# Shaping a nanobody against a DsrE/DsrF-like protein

The target, a DsrE/DsrF-like protein from the Bacteroidota/Chlorobiota group: MKRATTYLLGVLLISFFVTSLQAQEKDKLQDKEGLFLHITTSYDNPHRLLMPLKMATMMANDKAVLIYMDIEAVKILVKGSKDITHPDFESAHTYIKKLLEMGVEIYACPTCLKVAGFKTEDLMDGIKPANKERFFNFTKGRILSLSY

The starting nanobody: QVQLQESGGGLVQAGGSLRLSCAASGRTKYVNTMGWFRKAPGKEREFVAAIRLYNGRIYYADSVKGRFAFSRDNAKNTVYLQMNSLKPEDTAVYYCVAVRGFFNLDYIDSEDYYWGQGTQVTVSS

Predicted starting complex, target first:
């Protein structure tokens, strides 16, 4: 009787530890501090576009990063858009491709697309029309918000 | 969209080994994560292992760490899960997953997650 009771208690304790450790690993993957980058420029101010794109590539290894682009910035996000280059940076399309490969979400304002004469179907592969819920749930950690 | 073909499940005695494989096809551009989840009867779907494809970093659930080994073949868009020292509590349907976009373990029902149909792993005592 004592051996059977000991085995039952041991099995329960092991199961409880396994569940607790799985929860810790899940939280570790989701508790990153967040960077919300708001970008409003593109062809009108290449430096103001390229710097936050570069910063996002640097941060996305360790932080949750979400990029929201509206106003003039939506214009670089459509299929067939002319690239933006600067000698001290990678190109805008190069940064965007890298960010998408890293799993960074890049959102375009649907209203601003319409103002610029585009539809959401015109967006480059991997770019999404803005989703307000995701602005608040891309991380459980603290969020730094920067606007350019 | 992304299609996933799983294989390698089956019945094995405790202490045995199995190797799962999952091949991805379709719109695999910008798949940034591939991994495995499992669902046992009466339990919620739980994380097993994943790889972040851009840097090759592998994550394991603590319950399988040291027993399971994740690997990939980039040329074939295929990932593998080597499962050693199997226990009856490892019995579950194992699902391959591929993620295009938001990788968040609390949001696995999102449109960014692509799921295989699952392969049964049964570990008898």
């Amino acid at each position: 009787m004592k051996r059977a009771t000991t085995y039952l208690l041991g099995v329960l304790l092991i199961s409880f530890f396994v569940t607790s450790l799985q929860a810790q690993e899940k939280d570790k993957l989701q508790d990153k501090e967040g960077l919300f980058l708001h970008i409003t420029t593109s062809y009108d101010n290449p430096h103001r576009l390229l710097m936050p794109l570069k910063m996002a590539t640097m941060m996305a290894n360790d932080k949750a990063v979400l990029i929201y682009m509206d106003i003039e910035a939506v214009k670089i996000l459509v299929k067939g858009s002319k690239d933006i280059t600067h000698p001290d940076f990678e190109s805008a399309h190069t940064y965007i491709k890298k960010l998408l490969e890293m799993g960074v979400e890049i959102y375009a304002c649907p209203t601003c697309l319409k103002v610029a004469g585009f539809k959401t179907e015109d967006l480059m592969d991997g770019i999404k029309p803005a989703n307000k819920e995701r602005f608040f749930n891309f991380t459980k950690g603290r969020i730094l918000s920067l606007s350019y | 969209q992304v299609q996933l073909q799983e294989s390698g499940g089956g019945l094995v005695q405790a202490g045995g080994s199995l190797r799962l494989s999952c091949a991805a096809s379709g719109r695999t551009k910008y798949v940034n994560t591939m991994g495995w989840f499992r669902k046992a009867p009466g339990k919620e779907r739980e994380f097993v292992a994943a790889i972040r494809l851009y840097n090759g970093r592998i994550y394991y659930a603590d319950s399988v760490k040291g027993r399971f080994a994740f690997s990939r073949d980039n040329a074939k868009n295929t990932v593998y899960l080597q499962m050693n020292s199997l226990k009856p509590e490892d019995t579950a349907v194992y699902y391959c997953v591929a993620v295009r976009g938001f990788f968040n373990l609390d949001y696995i029902d999102s449109e960014d997650y692509y799921w295989g149909q699952g392969t049964q792993v049964t570990v008898s005592s």

The site combined a helical stretch around target Leu29, a helix end and strand running from Leu100 to Glu105, and loops carrying Asp125, Lys128 and Phe138 to Lys140. All three binder CDRs reached it, along with framework Phe47. Numbering here is sequential along each chain, not an antibody scheme.

Every structure and binding effect below was computed, and none was measured. Each candidate was built from, and compared with, the best design so far: the incumbent.

## 1. F102I

Binder Phe102, in CDR3, packed against target Glu105 and Phe138. Under F102I, predicted affinity rose sharply, and this candidate became the incumbent.

Isoleucine kept both contacts, reached target Ala64, and formed backbone hydrogen bonds with Gly103 and Glu105. A compact, branched side chain probably let the loop settle closer to the target's strand. Binder Arg52 lost a hydrogen bond and Asp112 a salt bridge, evidently at a tolerable cost.

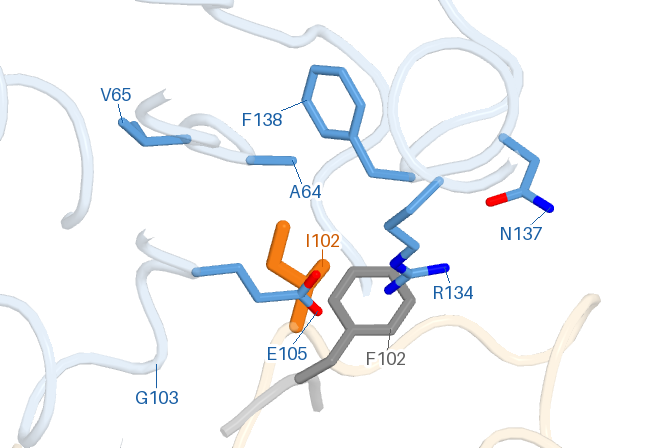
F102I near target Ala64, Gly103, Glu105 and Phe138, with the old side chain gray, the new one orange and target residues blue. Dashes in these pictures mark polar contacts in a single prediction; the text follows the consensus of the predictions, so the two can differ.

## 2. F103Y/D112K

In CDR3, Phe103 rested on target Leu29 and Gln30, while Asp112 formed a salt bridge with Lys128 and sat near the like-charged Glu105. On this prediction, F103Y/D112K would make binding much weaker.

No reliable pose emerged. The charge reversal may have traded attraction to Lys128 for repulsion, but either substitution could have been responsible.

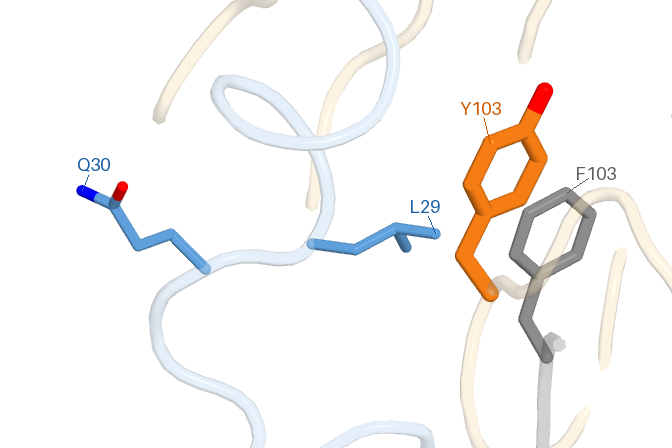
F103Y beside target Leu29 and Gln30.

## 3. Y30V/I102T

CDR1's Tyr30 lay across target Leu100, Glu101, Asp125 and Gly126, and Ile102 held its new place against the strand. The predicted verdict on Y30V/I102T was a large loss.

The binder could not be placed with confidence. Both substitutions removed packing surface, and this candidate could not separate their effects.

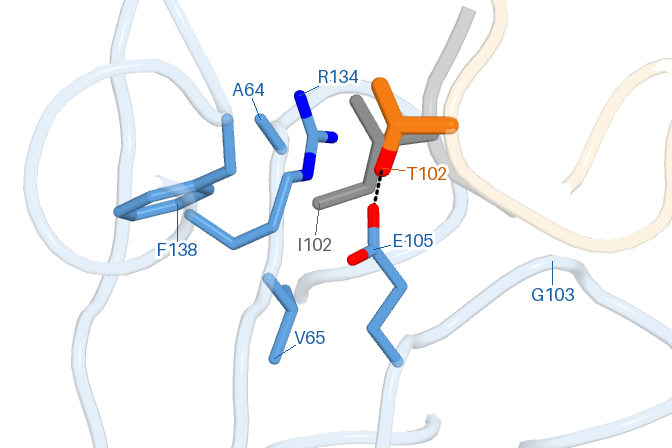
I102T near target Ala64, Glu105 and Phe138.

## 4. I102Y/F103Y

These CDR3 neighbors faced different patches: Ile102 touched target Ala64, Glu105 and Phe138, and Phe103 touched Leu29 and Gln30. With I102Y/F103Y, the modelled complex seemed far more loosely bound.

Its geometry was uncertain. Two added hydroxyls, and extra bulk at 102, may have been hard to accommodate.

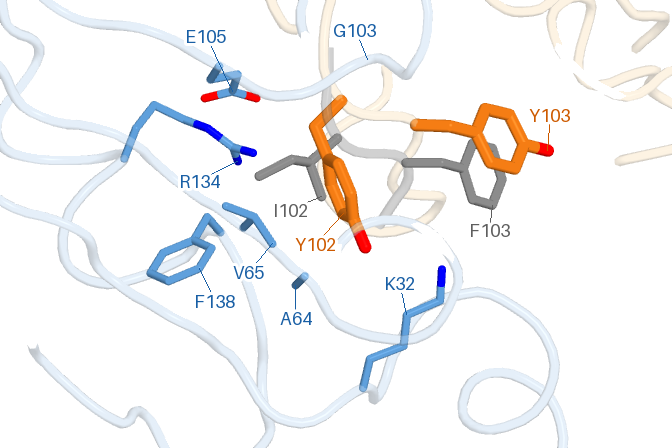
I102Y/F103Y amid target Lys32, Ala64, Glu105 and Phe138.

## 5. I102T

Here only Ile102 changed, the residue packed against target Ala64, Glu105 and Phe138. The binder carrying I102T was predicted to underperform the incumbent.

Threonine added a hydrogen bond to Glu105 but lost the Ala64 and Phe138 packing and the backbone bond to Gly103. Branching alone apparently could not replace isoleucine's nonpolar surface. The drop was milder than in candidate 3, suggesting that Y30V had contributed there.

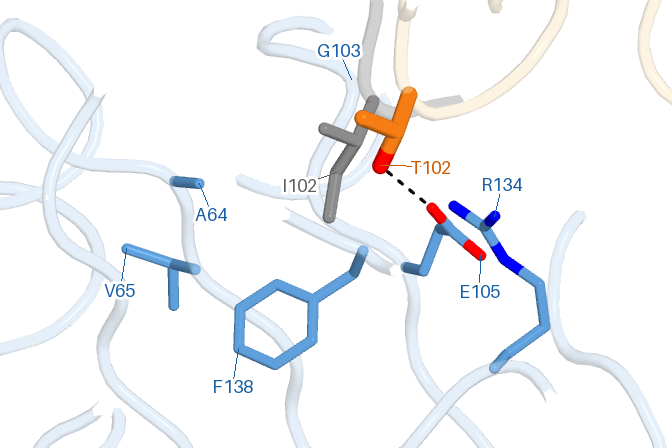
I102T beside target Ala64, Gly103, Glu105 and Phe138.

## 6. N104P

CDR3's Asn104 only grazed target Gln30 and the stretch from Phe138 to Lys140. Under N104P, computed affinity fell steeply.

No dependable pose remained, and such light contacts hardly explained why. Proline restricts the backbone and removes its amide hydrogen, so it may have distorted the loop.

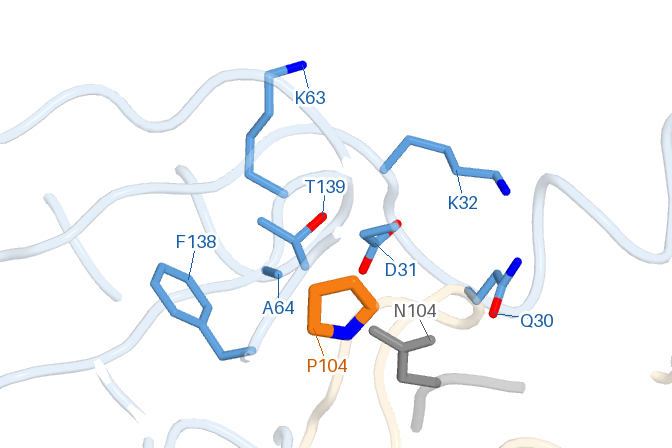
N104P laid onto the earlier pose, near target Gln30, Phe138 and Thr139.

## 7. R27K/I58K

Arg27 in CDR1 formed a salt bridge with target Asp125, while Ile58 in CDR2 had no lasting contact. The prediction was that R27K/I58K would weaken binding.

Lys27 merely brushed Asp125, Lys58 did little more with target Asp27, and binder Ile102 lost its packing on Ala64. Keeping the positive charge did not keep the salt bridge, though either substitution might have caused the decline.

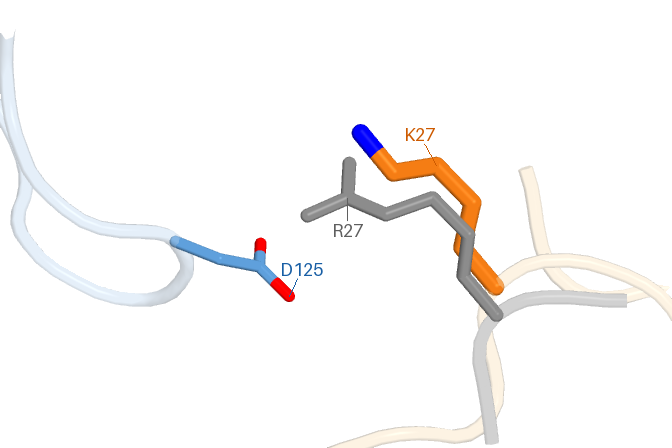
R27K beside target Asp125.

## 8. Y30H

Binder Tyr30 spanned target Leu100, Glu101, Asp125 and Gly126. For Y30H, the computed verdict was a heavy loss.

The model settled on no convincing arrangement. Histidine is aromatic but smaller and more polar, so this result, like the earlier valine, suggested that the patch needed tyrosine's broad face.

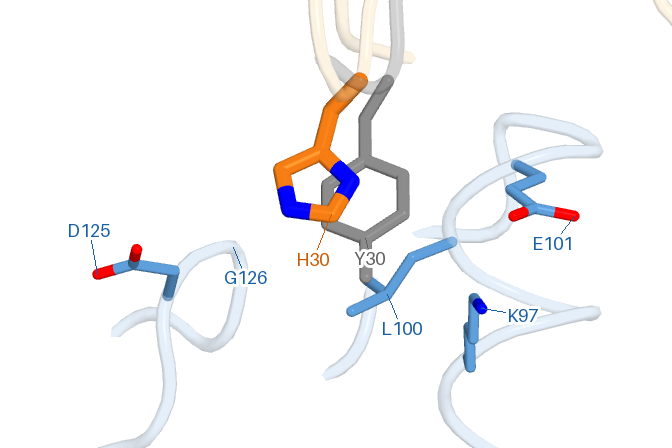
Y30H near target Leu100, Glu101, Asp125 and Gly126.

## 9. R52S

In the incumbent, CDR2's Arg52 packed on target Leu29 and hydrogen-bonded to its backbone. With R52S, the predicted complex looked much less tightly bound.

The pose became unreliable. Serine was probably too short to supply either the packing or the hydrogen bond.

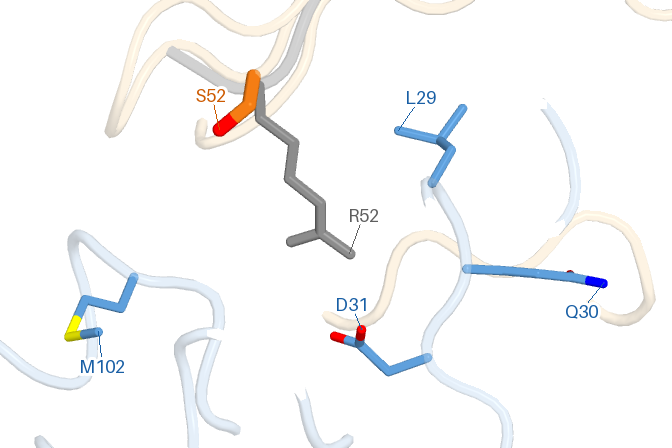
R52S laid onto the earlier pose, near target Leu29 and Met102.

## 10. Y59P

Tyr59, at the end of CDR2, leaned on target Lys28 and Leu29. The Y59P binder was predicted to outperform the incumbent, and it took over.

Proline touched Leu29 only lightly, and binder Phe103 lost its packing there. Binder Asp62, however, now packed on target Glu25 and made a backbone hydrogen bond to it, despite their like charges. Removing the large ring may have let this edge of the nanobody sit differently against the helix.

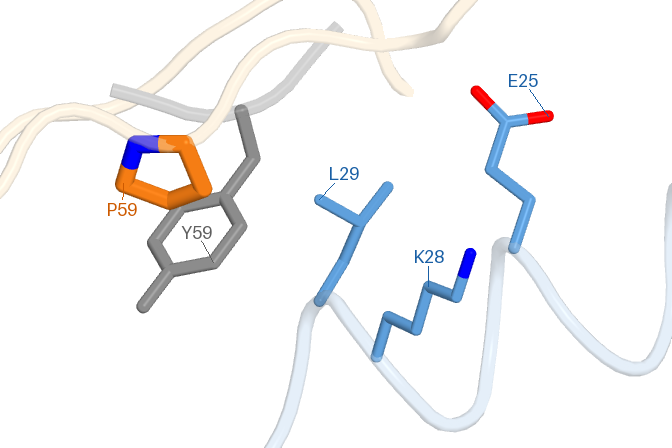
Y59P near target Glu25, Lys28 and Leu29.

## 11. I102Y

Binder Ile102 still packed on target Ala64, Glu105 and Phe138, with backbone bonds to Gly103 and Glu105. Under I102Y, expected affinity dropped sharply.

No trustworthy pose was found. With phenylalanine, threonine and tyrosine all trailing isoleucine, the position appeared to suit a side chain both compact and nonpolar.

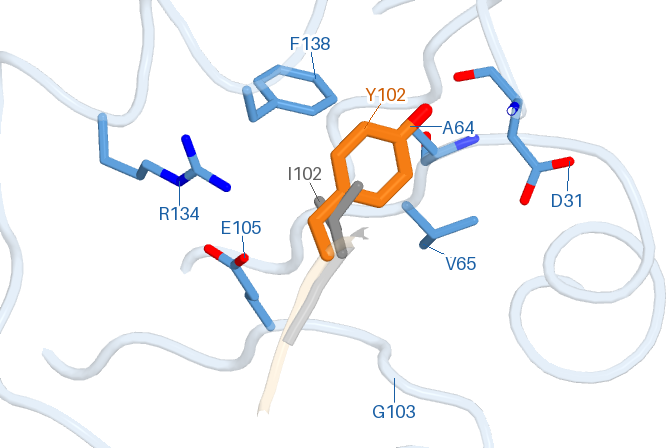
I102Y laid onto the earlier pose, near target Ala64, Glu105 and Phe138.

## 12. Y54V

CDR2's Tyr54 packed against target Met102. On this prediction, Y54V would make binding weaker.

Valine just skimmed Glu101 and Met102. It was hydrophobic but probably lacked the reach to cover the methionine as a ring could.

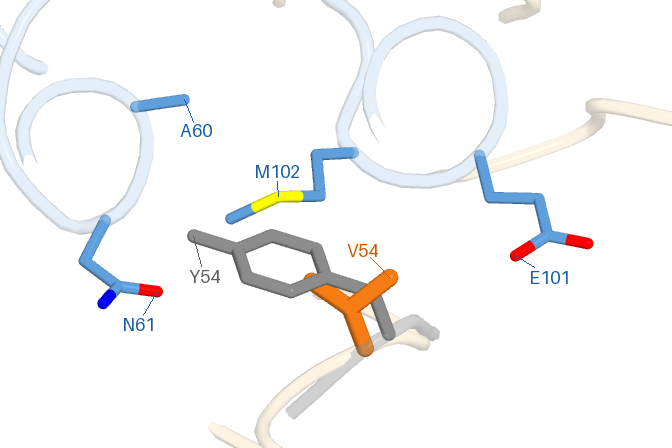
Y54V near target Asn61, Glu101 and Met102.

## 13. R57Y/R100K

Arg57 in CDR2 made only glancing contact with target Asn61, while Arg100 in CDR3 formed a salt bridge with Asp125. The predicted verdict on R57Y/R100K was a large gain, and both substitutions were carried forward.

Tyr57 only brushed target Lys26, and Lys100 had no persistent partner. Elsewhere, binder Lys29 replaced Arg27 in pairing with Asp125, Arg52 regained a hydrogen bond to the Met102 backbone, and Phe103 returned to Leu29, while Asp62 lost its hydrogen bond and charge clash with Glu25. The benefit seemed indirect and could not be assigned to either substitution.

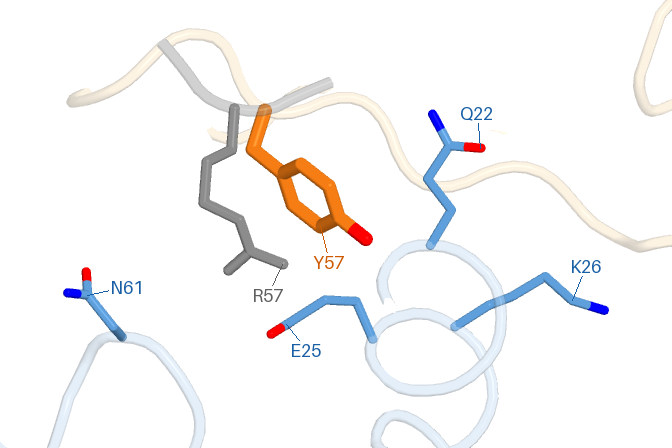
R57Y near target Glu25, Lys26 and Asn61.

## 14. N104W

Binder Asn104 now packed on target Lys32 and hydrogen-bonded to the backbone of Phe138. With N104W, the modelled complex seemed far looser.

Its placement was doubtful. Tryptophan may have been too bulky, and, like proline, it lacked the small side-chain amide that appeared to fit here.

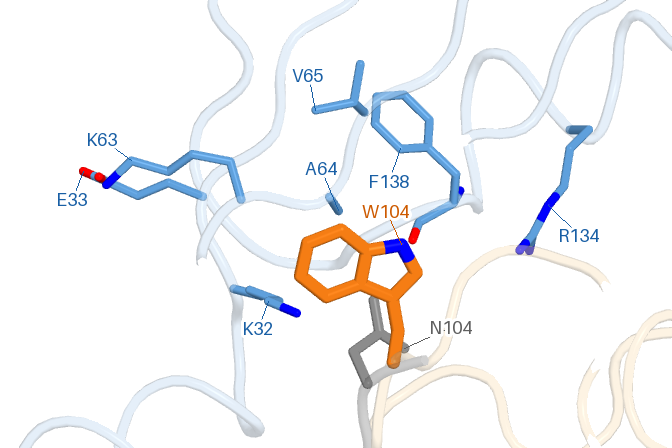
N104W laid onto the earlier pose, near target Lys32, Ala64 and Phe138.

## 15. R52G/Y57L

Binder Arg52 hydrogen-bonded to the target's Met102 backbone, close to the like-charged Lys32, and Tyr57 grazed Lys26. The binder carrying R52G/Y57L was predicted to fall far short of the incumbent.

It had no well-defined pose. Losing the arginine was a plausible cause, given R52S, although Y57L was never tested alone.

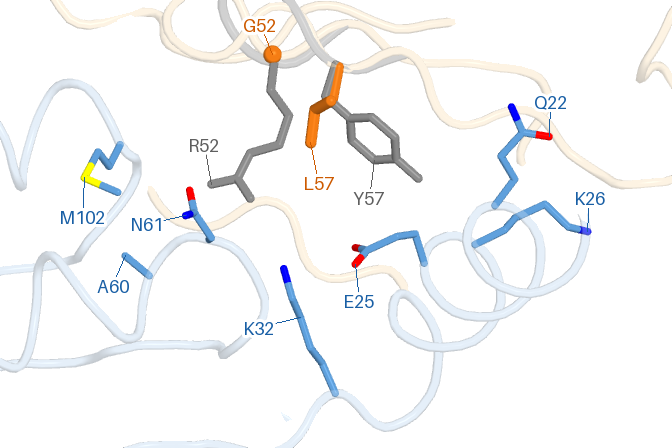
R52G/Y57L laid onto the earlier pose, near target Lys26, Lys32 and Met102.

## 16. Y57N/S110Q

Both residues were peripheral: binder Tyr57 lightly touched target Lys26, and CDR3's Ser110 did the same with Arg134. Under Y57N/S110Q, predicted affinity went down steeply.

Asn57 made no stable contact. Gln110 gained a hydrogen bond to Arg134, but binder Leu105 lost its backbone bond to Leu29, and Asp106 lost its bonds to Asp31 and Thr139. One or both substitutions apparently disturbed CDR3 at a cost the new bond could not repay.

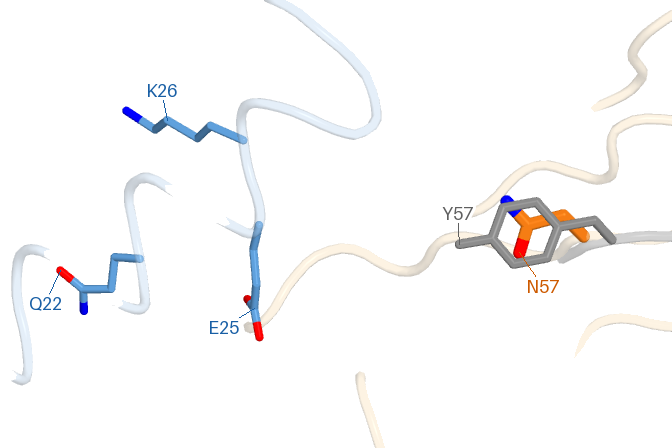
Y57N near target Gln22, Glu25 and Lys26.

## 17. F103Y

Binder Phe103 packed on target Leu29, and its backbone hydrogen-bonded to Lys32. The prediction was that F103Y would make binding much weaker.

The pose was uncertain, as in both earlier candidates containing this substitution. One hydroxyl was enough, perhaps because it was crowded or buried without a partner near Leu29.

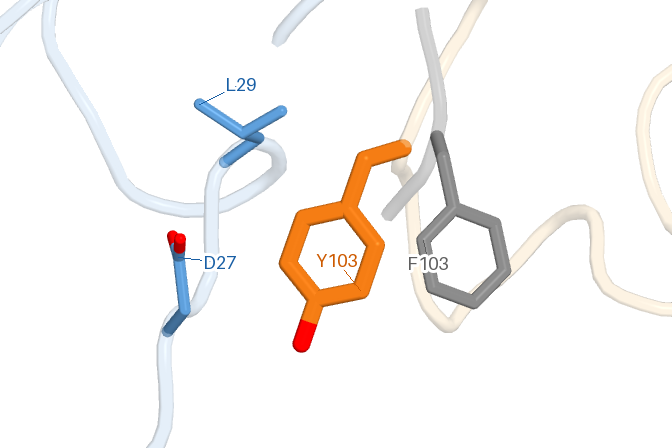
F103Y beside target Asp27 and Leu29.

## What the target wanted

The best design was candidate 13, which carried R57Y/Y59P/R100K/F102I. It had a confidently modelled interface and was predicted to bind far better than the starting nanobody.

Its sequence: QVQLQESGGGLVQAGGSLRLSCAASGRTKYVNTMGWFRKAPGKEREFVAAIRLYNGYIPYADSVKGRFAFSRDNAKNTVYLQMNSLKPEDTAVYYCVAVKGIFNLDYIDSEDYYWGQGTQVTVSS

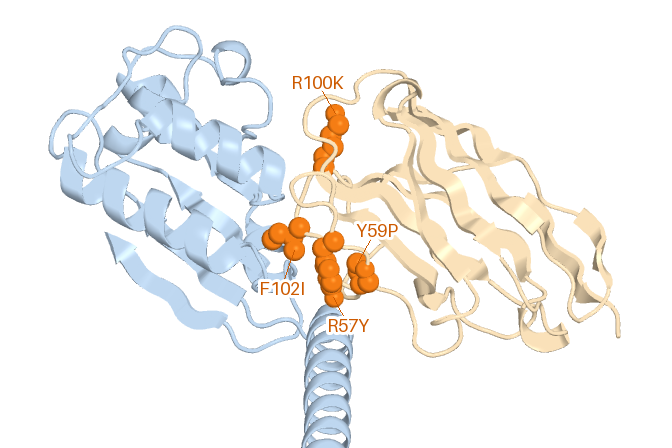
The final complex, with the target pale blue, the binder pale orange and the side chains changed from the start as orange spheres.

The predictions favored an interface built around CDR3. Binder position 102 suited compact, nonpolar isoleucine, packed on target Ala64, Val65 and Phe138 with its backbone bonded to Gly103 and Glu105. Position 103 favored phenylalanine against Leu29, and 104 a small amide reaching the Phe138 backbone. Leu105 and Asp106, never varied, added hydrogen bonds to the target's Leu29 to Asp31 segment and to Thr139 and Lys140.

Around that core, the models preferred broad tyrosine rings at binder 30 and 54 and a long arginine at 52. Proline beat tyrosine at 59, while Tyr57 and Lys100 were supported only as a pair. Salt bridges joined binder Lys29 to target Asp125, and binder Glu111 and Asp112 to Lys128.

The predictions argued against rings or threonine at 102, a hydroxyl at 103, proline or tryptophan at 104, and smaller side chains at 30, 52 or 54. An extra hydrogen bond did not pay when CDR3's existing packing or backbone bonds were lost along the way.